Side-chain variants of a minibinder against BUD32

The starting design is a 68-residue minibinder modelled against BUD32, a subunit of the EKC/KEOPS complex from Saccharomycetales. It lays its second strand alongside a strand of the target, with helices packing against the surrounding surface. All structures and effects described here are predictions from models and have not been tested by experiment.

Target sequence: MSVQLINKAQELLNNIPLNVISQGAEAIVFETQTHPFLPKSNQLSTTKFIIKYRPRKPYRHPTLDLQIVNSRTQSEARLLHKLYQLGIKAPRLMAVDGPNGIIWMESVGGTLPNGETSSLKNMLWFKEKSQEERKDSENESNIALDGEVRDIMSKVGAAVAKLHLANIVHGDLTSSNIILDQRNDKWEPMLIDFGLSSYSLLAEDEAVDLYVLERALISTHPIYFKSYNEWLLQGYERTFKEASSSKKFKEISRRLQDVRLRGRKRSMLG

Starting binder sequence: SNVEVTDDPSVFLDDDDDDEDSNNTVYIFYEEDYGVTEDDLEYIASKMKEYVDSTGPGRKAKLIRVKR

The predicted pose of the binder on its target:
């Protein structure tokens, strides 16, 4: 339970309404409709904002804790700004208070027809459930998975490839960290949560990103994960090819095979 | 006031990690040119000042204009 941490966040944020979206070991993520600094004339009534809060840790020396909180918060915010400069889709950075561990950013995504947020995880569940309902209703066993899913997965691969082409490793690629925005009646993926991200020139680090996503798809979507991973990798490869980086793709692909083998061993050891 | 306005993102990207002033700075970002008037900037500066004053002594705020 983190009631004390939520209360401290509200105190820092002048008691604005906060809705907890996520709580991890290091940070709490809130949603709010209150922009911290813009006038109401510039705010749409449905606009939402995300606040990521890294609370201080009382078991650390206070000076060291401040340095850690400030460094991690500033590094994540600087990366968000860099992604914007590079044209890589990510939540728009709005403000950062490094010493207090606070990042304000735009809320992204939307709501699916079933009322769930438009994460990749929820979208795939929605499409799989809709397909099962159509099979039952139409009394046909061979209804193919919606072609929109193939398009979405290919675009996810392209988004990850654009990040890797910039030598940035996400570090936590799960299907919950991929949000779908609807643009011109099409879903466009956006990667979120860069709290573990880093710069790396090593193909193995990019391969680990892909492996983590592959494992997330297996765990969460066991019926169709092979198709999802295939379409993801097709979009990933195509993006590298379009960037004239096919040699780098081949290196990453080879390292992915190695990472898969080590992942199997680590899973057996614990 | 404790609020600085700049178009130069290097004040954020290149801050000296050893600079104690950087440990007291809040950075706020806004995109250029879509309805931000001089009155809007004054309002934003006022709200930024309220925030830094409420979160500790000697704190500063920098408003960074984001392009592209």
């Amino acid at each position: 339970m983190s009631v004390q941490l939520i209360n401290k966040a509200q105190e820092l944020l002048n008691n604005i309404p906060l809705n907890v979206i996520s709580q991890g070991a290091e940070a709490i993520v809130f949603e709010t409709q209150t922009h911290p600094f813009l006038p109401k004339s510039n705010q749409l009534s449905t606009t939402k904002f995300i606040i990521k809060y890294r609370p201080r840790k009382p078991y650390r020396h206070p000076t060291l804790d401040l340095q850690i909180v400030n460094s991690r918060t500033q590094s994540e915010a600087r990366l968000l700004h860099k992604l914007y400069q590079l044209g890589i889709k990510a939540p728009r950075l709005m403000a950062v208070d490094g010493p207090n561990g606070i990042i304000w950013m735009e809320s992204v995504g939307g709501t699916l027809p079933n009322g769930e947020t438009s994460s990749l995880k929820n979208m795939l569940w929605f499409k799989e459930k809709s397909q099962e309902e159509r099979k039952d209703s139409e009394n046909e066993s061979n209804i193919a998975l919606d072609g929109e899913v193939r398009d979405i997965m290919s675009k996810v691969g392209a988004a990850v490839a654009k990040l890797h082409l910039a030598n940035i490793v996400h570090g936590d690629l799960t299907s919950s960290n991929i949000i779908l925005d609807q643009r011109n009646d099409k879903w466009e993926p956006m990667l979120i949560d860069f709290g573990l991200s880093s710069y790396s020139l090593l193909a193995e680090d990019e391969a680990v990103d892909l492996y983590v996503l592959e494992r997330a798809l297996i765990s969460t979507h066991p019926i169709y994960f092979k198709s999802y991973n295939e379409w993801l990798l097709q979009g990933y490869e195509r993006t590298f090819k379009e960037a004239s980086s096919s040699k780098k793709f081949k290196e990453i692909s080879r390292r992915l095979q190695d990472v898969r083998l080590r992942g199997r061993k680590r899973s057996m050891l614990g | 006031s404790n609020v600085e306005v700049t178009d130069d993102p290097s004040v954020f990207l290149d801050d000296d990690d050893d600079d104690e002033d950087s440990n007291n700075t809040v950075y706020i970002f806004y995109e250029e040119d879509y309805g931000v008037t001089e009155d809007d900037l004054e309002y934003i500066a006022s709200k930024m000042k309220e925030y830094v004053d409420s979160t500790g002594p000697g704190r500063k705020a920098k408003l960074i204009r984001v392009k592209r």

Binder Tyr27 and Phe29 form backbone hydrogen bonds with target Val96 and Met94. Phe12 and Leu13, in the binder's first helix, rest against the target helix bearing Arg78 and His81. The binder's third helix covers the target loop from Phe37 to Pro39, and binder Tyr51 and Arg59 both engage target Asp97. Every swap is made in the binder and judged against the reference, meaning the best design so far.

Changing glutamate 31 to leucine is computed to be neutral. In the second strand, Glu31 forms a hydrogen bond with target Tyr84 and a salt bridge with Arg92, whereas leucine only packs against Arg92. Binder Asp33 takes up a salt bridge to that arginine, which may offset the loss. The starting design remains the reference.

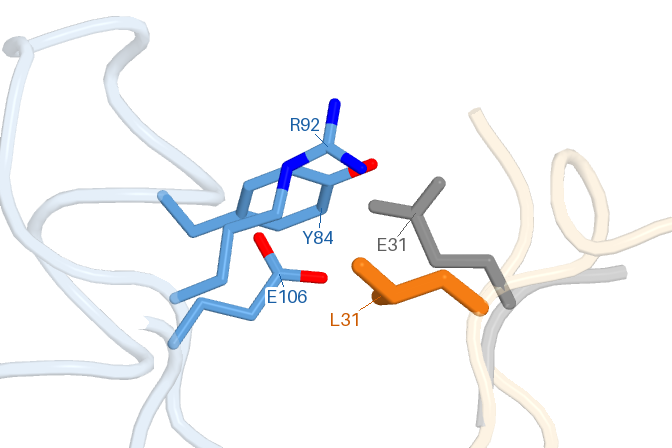
Glutamate 31 to leucine, with the old side chain in gray, the new one in orange and target Tyr84, Arg92 and Glu106 in blue. Only one of the repeated predictions is pictured each time, with dashes for its possible hydrogen bonds; some don't hold up in repeat predictions, and the text doesn't count them.

Changing glutamate 31 to phenylalanine is computed to be favorable. The same polar bonds are lost, but the ring lies against target His81, Tyr84 and Arg92, and binder Asp15 and Asp17 gain hydrogen bonds to the target. A broad aromatic face probably covers this patch better than leucine does. This variant becomes the reference.

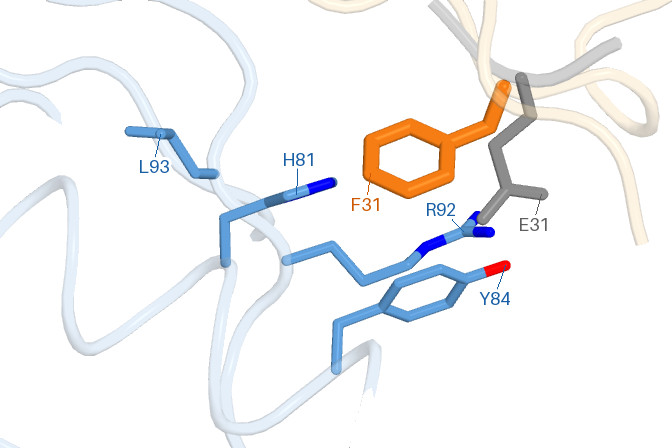
Glutamate 31 to phenylalanine, beside target His81, Tyr84, Arg92 and Leu93.

In the third helix, methionine 48 to alanine is expected to help. Methionine packs against target Phe37, which alanine scarcely reaches, and binder Phe31 loses contact with target His81. The contacts do not explain the gain, although a small, helix-favoring residue might relieve crowding. Ala48 joins Phe31 in the reference.

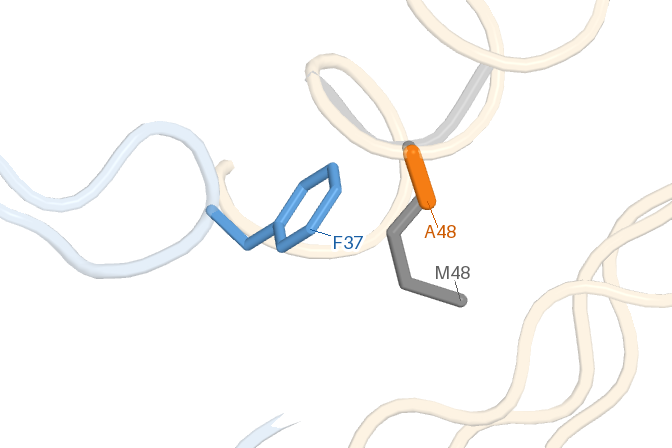
Methionine 48 to alanine, next to target Phe37.

Swapping phenylalanine 31 to tyrosine makes little predicted difference. The ring still meets target Tyr84 and Arg92, and now also touches Leu93 and hydrogen bonds to its backbone. The cost of stripping water from the hydroxyl may cancel that benefit. Phe31 is retained.

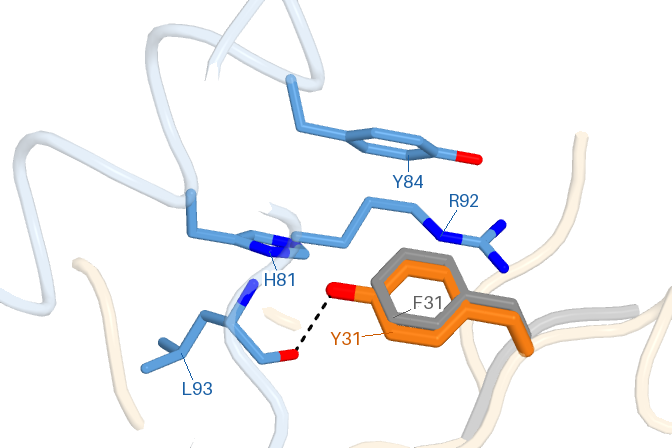
Phenylalanine 31 to tyrosine, with target His81, Tyr84, Arg92 and Leu93.

A variant combining tyrosine 34 to valine with tyrosine 51 to isoleucine is computed to be strongly unfavorable and is set aside. From a binder loop, Tyr34 contacts target Leu38, Leu44 and Met94 and hydrogen bonds to Glu106, while valine merely grazes Arg92. In the third helix, Ile51 keeps contact with target Phe37 but gives up Trp104 and the hydrogen bond to Asp97. Both short, branched replacements lose packing and a polar partner, so the penalty cannot be assigned to either alone.

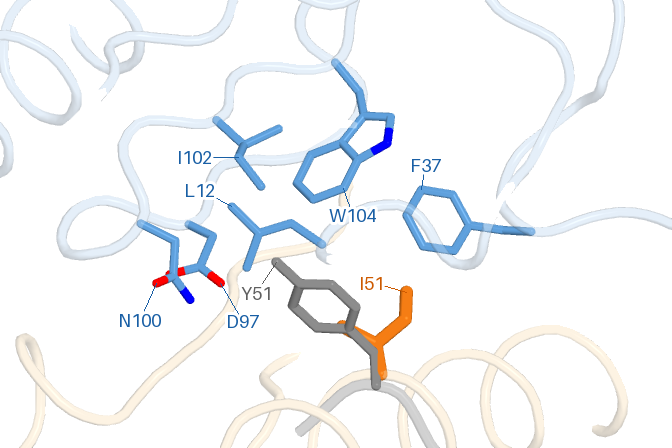
Tyrosine 51 to isoleucine, near target Phe37, Asp97 and Trp104.

Tyrosine 43 to glutamate is expected neither to help nor to hurt. This third-helix position loses contact with target Leu38 but stays against Pro39, suggesting that the ring is dispensable. The reference is unchanged.

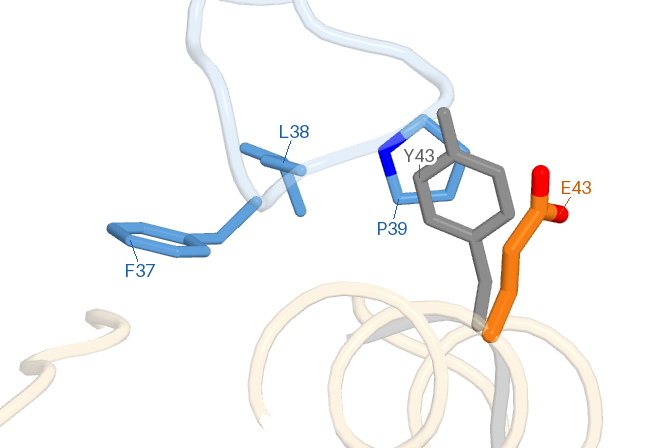
Tyrosine 43 to glutamate, alongside target Phe37, Leu38 and Pro39.

Shortening isoleucine 28 to valine is computed to be neutral. Both residues reach target Phe37 from the second strand, and both have the beta-branched shape that suits a strand. The extra carbon appears to matter little, and Ile28 stays.

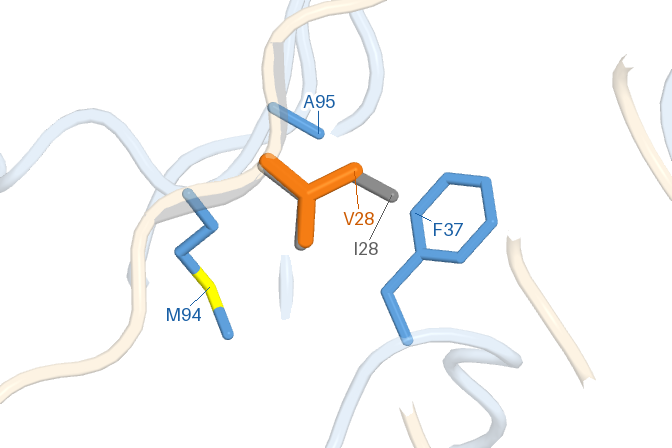
Isoleucine 28 to valine, with target Phe37, Met94 and Ala95.

The loop swap of aspartate 17 to histidine has no clear predicted effect and is not kept. Aspartate hydrogen bonds to target Ser71 and pairs with the charge of Arg78, whereas histidine finds no lasting partner. Such bonds may be worth little where water competes for them.

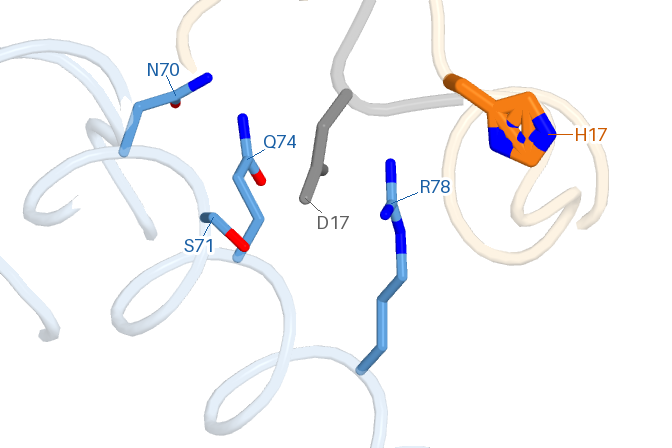
Aspartate 17 to histidine, near target Asn70, Ser71, Gln74 and Arg78.

Changing aspartate 17 to serine is also computed to be neutral. Serine likewise lets go of target Ser71 and Arg78, while binder Tyr34 gains a backbone hydrogen bond to target Asn42. The aspartate's contacts again seem optional, and the reference stands.

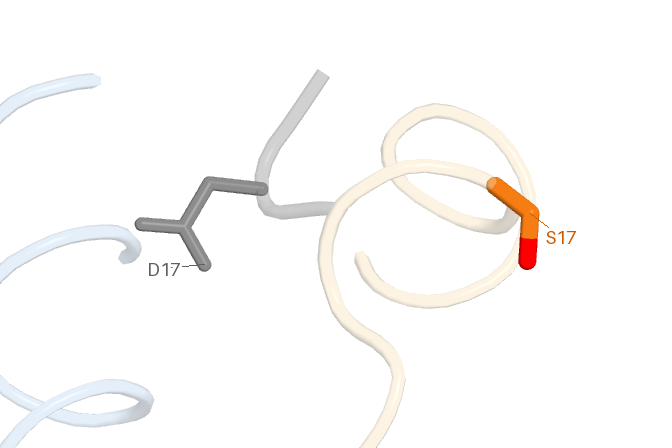
Aspartate 17 to serine, with the old binder overlaid on the new pose and no target residue near enough to draw.

Pairing phenylalanine 31 to tyrosine with aspartate 40 to glutamine leaves the prediction about level. Tyr31 again bonds to the backbone of target Leu93. In the third helix, Gln40 preserves the contact with target Pro39 and adds a hydrogen bond to Asn42. The extra bonds bring no evident advantage, and neither swap is adopted.

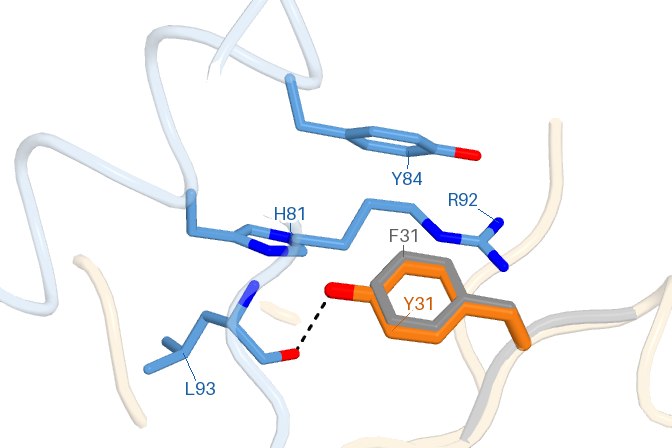
Phenylalanine 31 to tyrosine, among target His81, Tyr84, Arg92 and Leu93.

Valine 36 to leucine, together with tyrosine 43 to glutamate, is expected to change little. The loop valine has no persistent target contact, but the longer leucine reaches target Asn42. Glu43 again keeps target Pro39 and loses Leu38. Since that swap is neutral alone, the leucine probably adds little, and the reference holds.

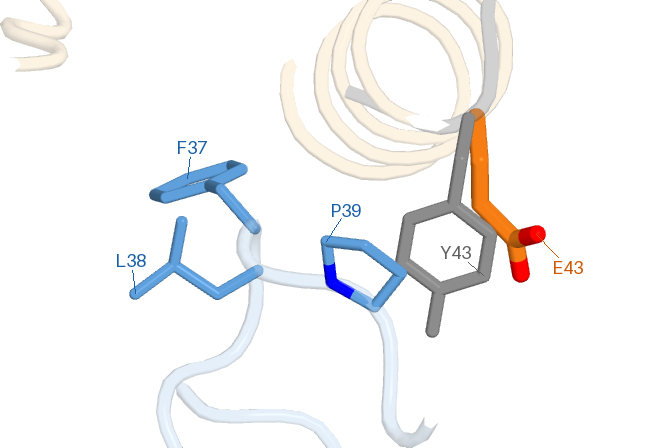
Tyrosine 43 to glutamate, beside target Phe37, Leu38 and Pro39.

Enlarging isoleucine 28 to tryptophan is expected to hurt. Tryptophan keeps target Phe37 and adds Ala95, but binder Lys47 and Tyr51 both lose their packing against Phe37. The bulky ring plausibly crowds the third helix away from it, in a space that accepts isoleucine or valine. Ile28 is retained.

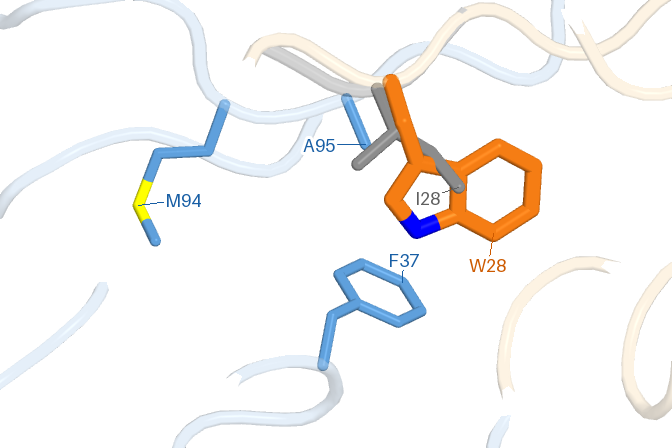
Isoleucine 28 to tryptophan, with target Phe37, Met94 and Ala95.

The combination of tyrosine 34 to tryptophan and tyrosine 43 to glutamate is computed to be neutral and is not carried forward. Trp34 loses target Leu44 and the bond to Glu106 but still covers Leu38 and Met94, while Glu43 behaves as before. A large ring at position 34 therefore seems sufficient without the hydroxyl.

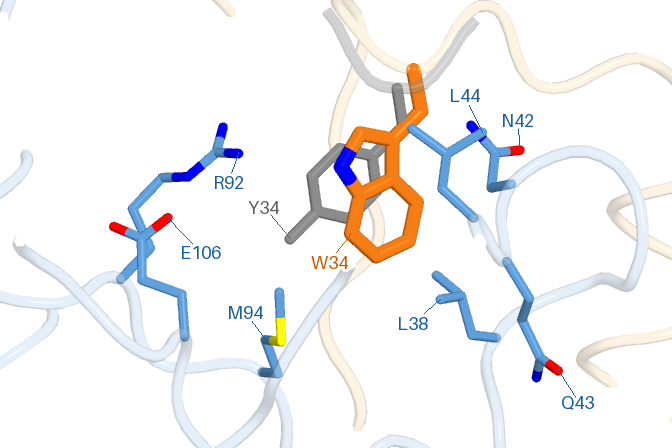
Tyrosine 34 to tryptophan, near target Leu38, Leu44, Met94 and Glu106.

Aspartate 15 to alanine, made together with asparagine 23 to arginine, is computed to be favorable. Loop residue 15 bonds to target Arg78 through its backbone, which alanine can still do. In the second helix, Arg23 gives up the hydrogen bond to target Asn70 and only brushes Asn70 and Pro99. Elsewhere, binder Asp17 gains packing against target Gln74, and binder Tyr34 a backbone hydrogen bond to target Asn42. Contacts at the swapped positions do not explain the gain, and neither swap is isolated, though reduced repulsion within this very acidic binder segment is a possible cause. Both enter the reference.

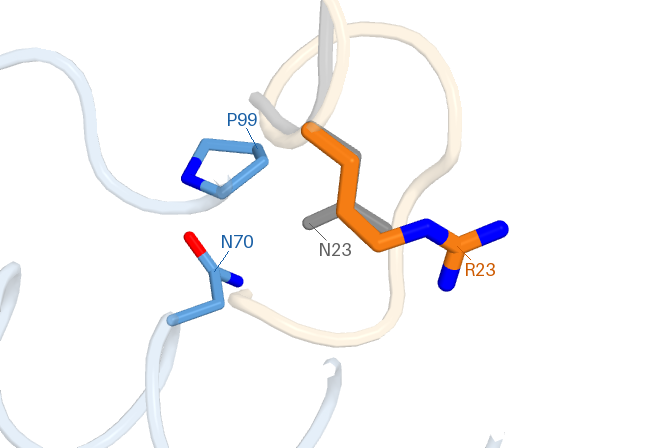
Asparagine 23 to arginine, beside target Asn70 and Pro99.

At the binder's C terminus, arginine 68 to isoleucine is expected to have little effect. Arginine only skims target Tyr84, and isoleucine is similarly marginal against Tyr84 and Arg92, as befits a position at the rim. Arg68 stays.

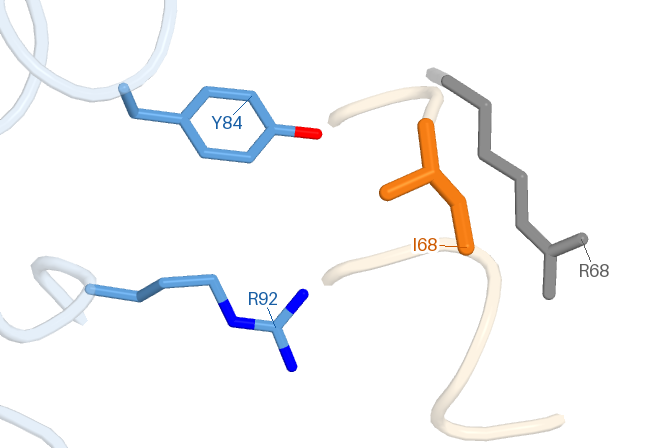
Arginine 68 to isoleucine, with target Tyr84 and Arg92.

A variant carrying isoleucine 44 to tryptophan and tyrosine 51 to methionine is computed to be unfavorable. Trp44 gains a hydrogen bond to the backbone of target Phe37 but loses Leu38, and Met51 keeps Phe37 without reaching Asp97 or Trp104. Binder Tyr43 and Lys47 also lose contact with Phe37. Added bulk at 44, the missing tyrosine at 51, or both may unsettle the third helix, and neither swap is kept.

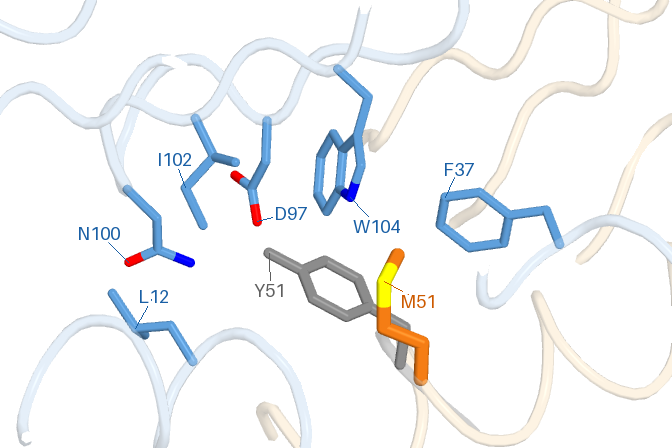
Tyrosine 51 to methionine, near target Phe37, Asp97 and Trp104.

Swapping aspartate 17 to arginine and tyrosine 51 to valine is expected to hurt. Arg17 adds hydrogen bonds to target Asn70 and Ser75, but places a positive charge beside Arg78 where there was a salt bridge. Val51 hardly reaches target Phe37 and loses Asp97 and Trp104. Either repulsion or lost packing could be responsible, and the reference is unchanged.

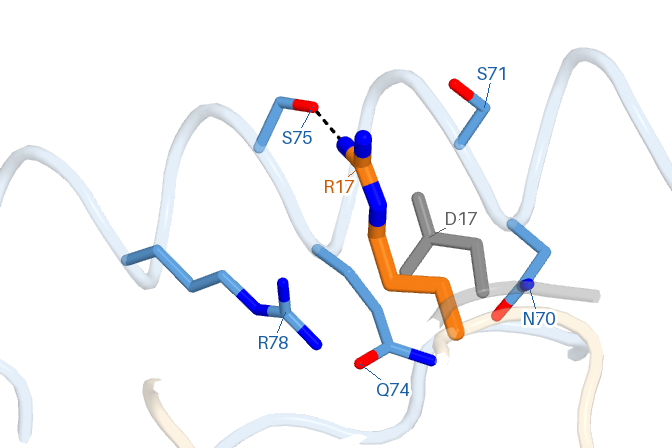
Aspartate 17 to arginine, with target Asn70, Gln74, Ser75 and Arg78.

Phenylalanine 29 to leucine, combined with alanine 48 to methionine, is computed to be unfavorable and is not adopted. In the second strand, Leu29 retains target His81, Leu93 and the backbone bond to Met94, but no longer packs against Met94. Met48 regains contact with target Phe37. Because this undoes an earlier favorable swap, methionine probably contributes, and the share due to leucine is uncertain.

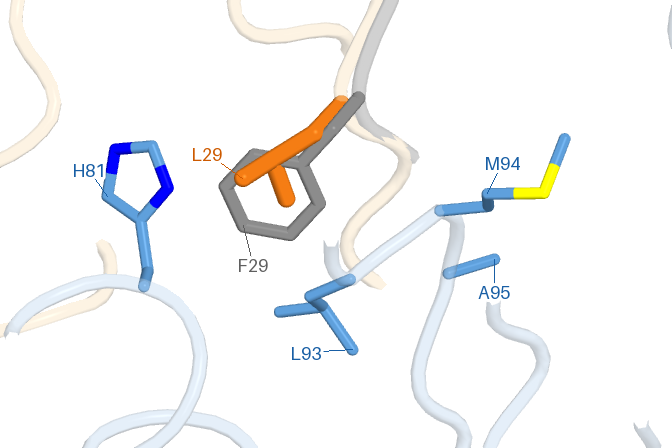
Phenylalanine 29 to leucine, beside target His81, Leu93, Met94 and Ala95.

The best design overall carries aspartate 15 to alanine, asparagine 23 to arginine, glutamate 31 to phenylalanine and methionine 48 to alanine. It is computed to be far more favorable than the start, and its interface is predicted with confidence.

Final binder sequence: SNVEVTDDPSVFLDADDDDEDSRNTVYIFYFEDYGVTEDDLEYIASKAKEYVDSTGPGRKAKLIRVKR

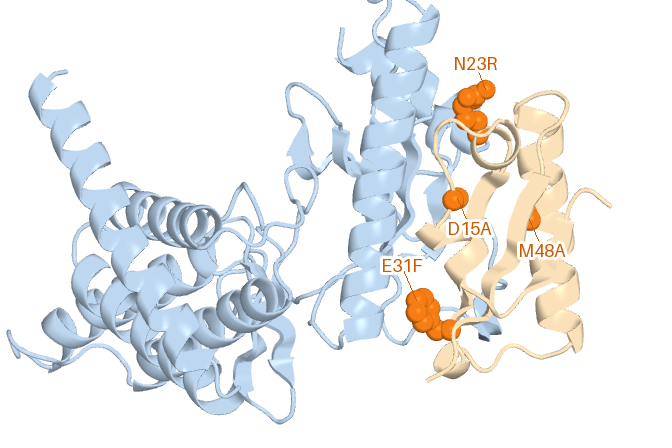
The final complex, with the target in pale blue, the binder in pale orange and side chains that differ from the start as orange spheres.

Against this target, the predictions favor a binder that pairs its strand through Tyr27 and Phe29 and surrounds that pairing with aromatic packing. They favor phenylalanine or tyrosine at 31 against target Tyr84 and Arg92, and a large ring at 34 over target Leu38 and Met94. Tyr51, which spans target Phe37, Asp97 and Trp104, appears worth preserving, as does Phe29, although each is only replaced alongside another swap. Binder Phe12, Leu13 and Arg59 also make interface contacts but are never varied.

Around target Phe37, the models prefer modest side chains, with isoleucine or valine at binder position 28 and alanine at 48. They also favor Ala15 and Arg23 as a pair, while positions 17, 36, 40, 43 and 68 tolerate some change. They argue against tryptophan at 28, against shrinking both tyrosines at 34 and 51 and, less certainly, against tryptophan at 44 or a positive charge beside target Arg78.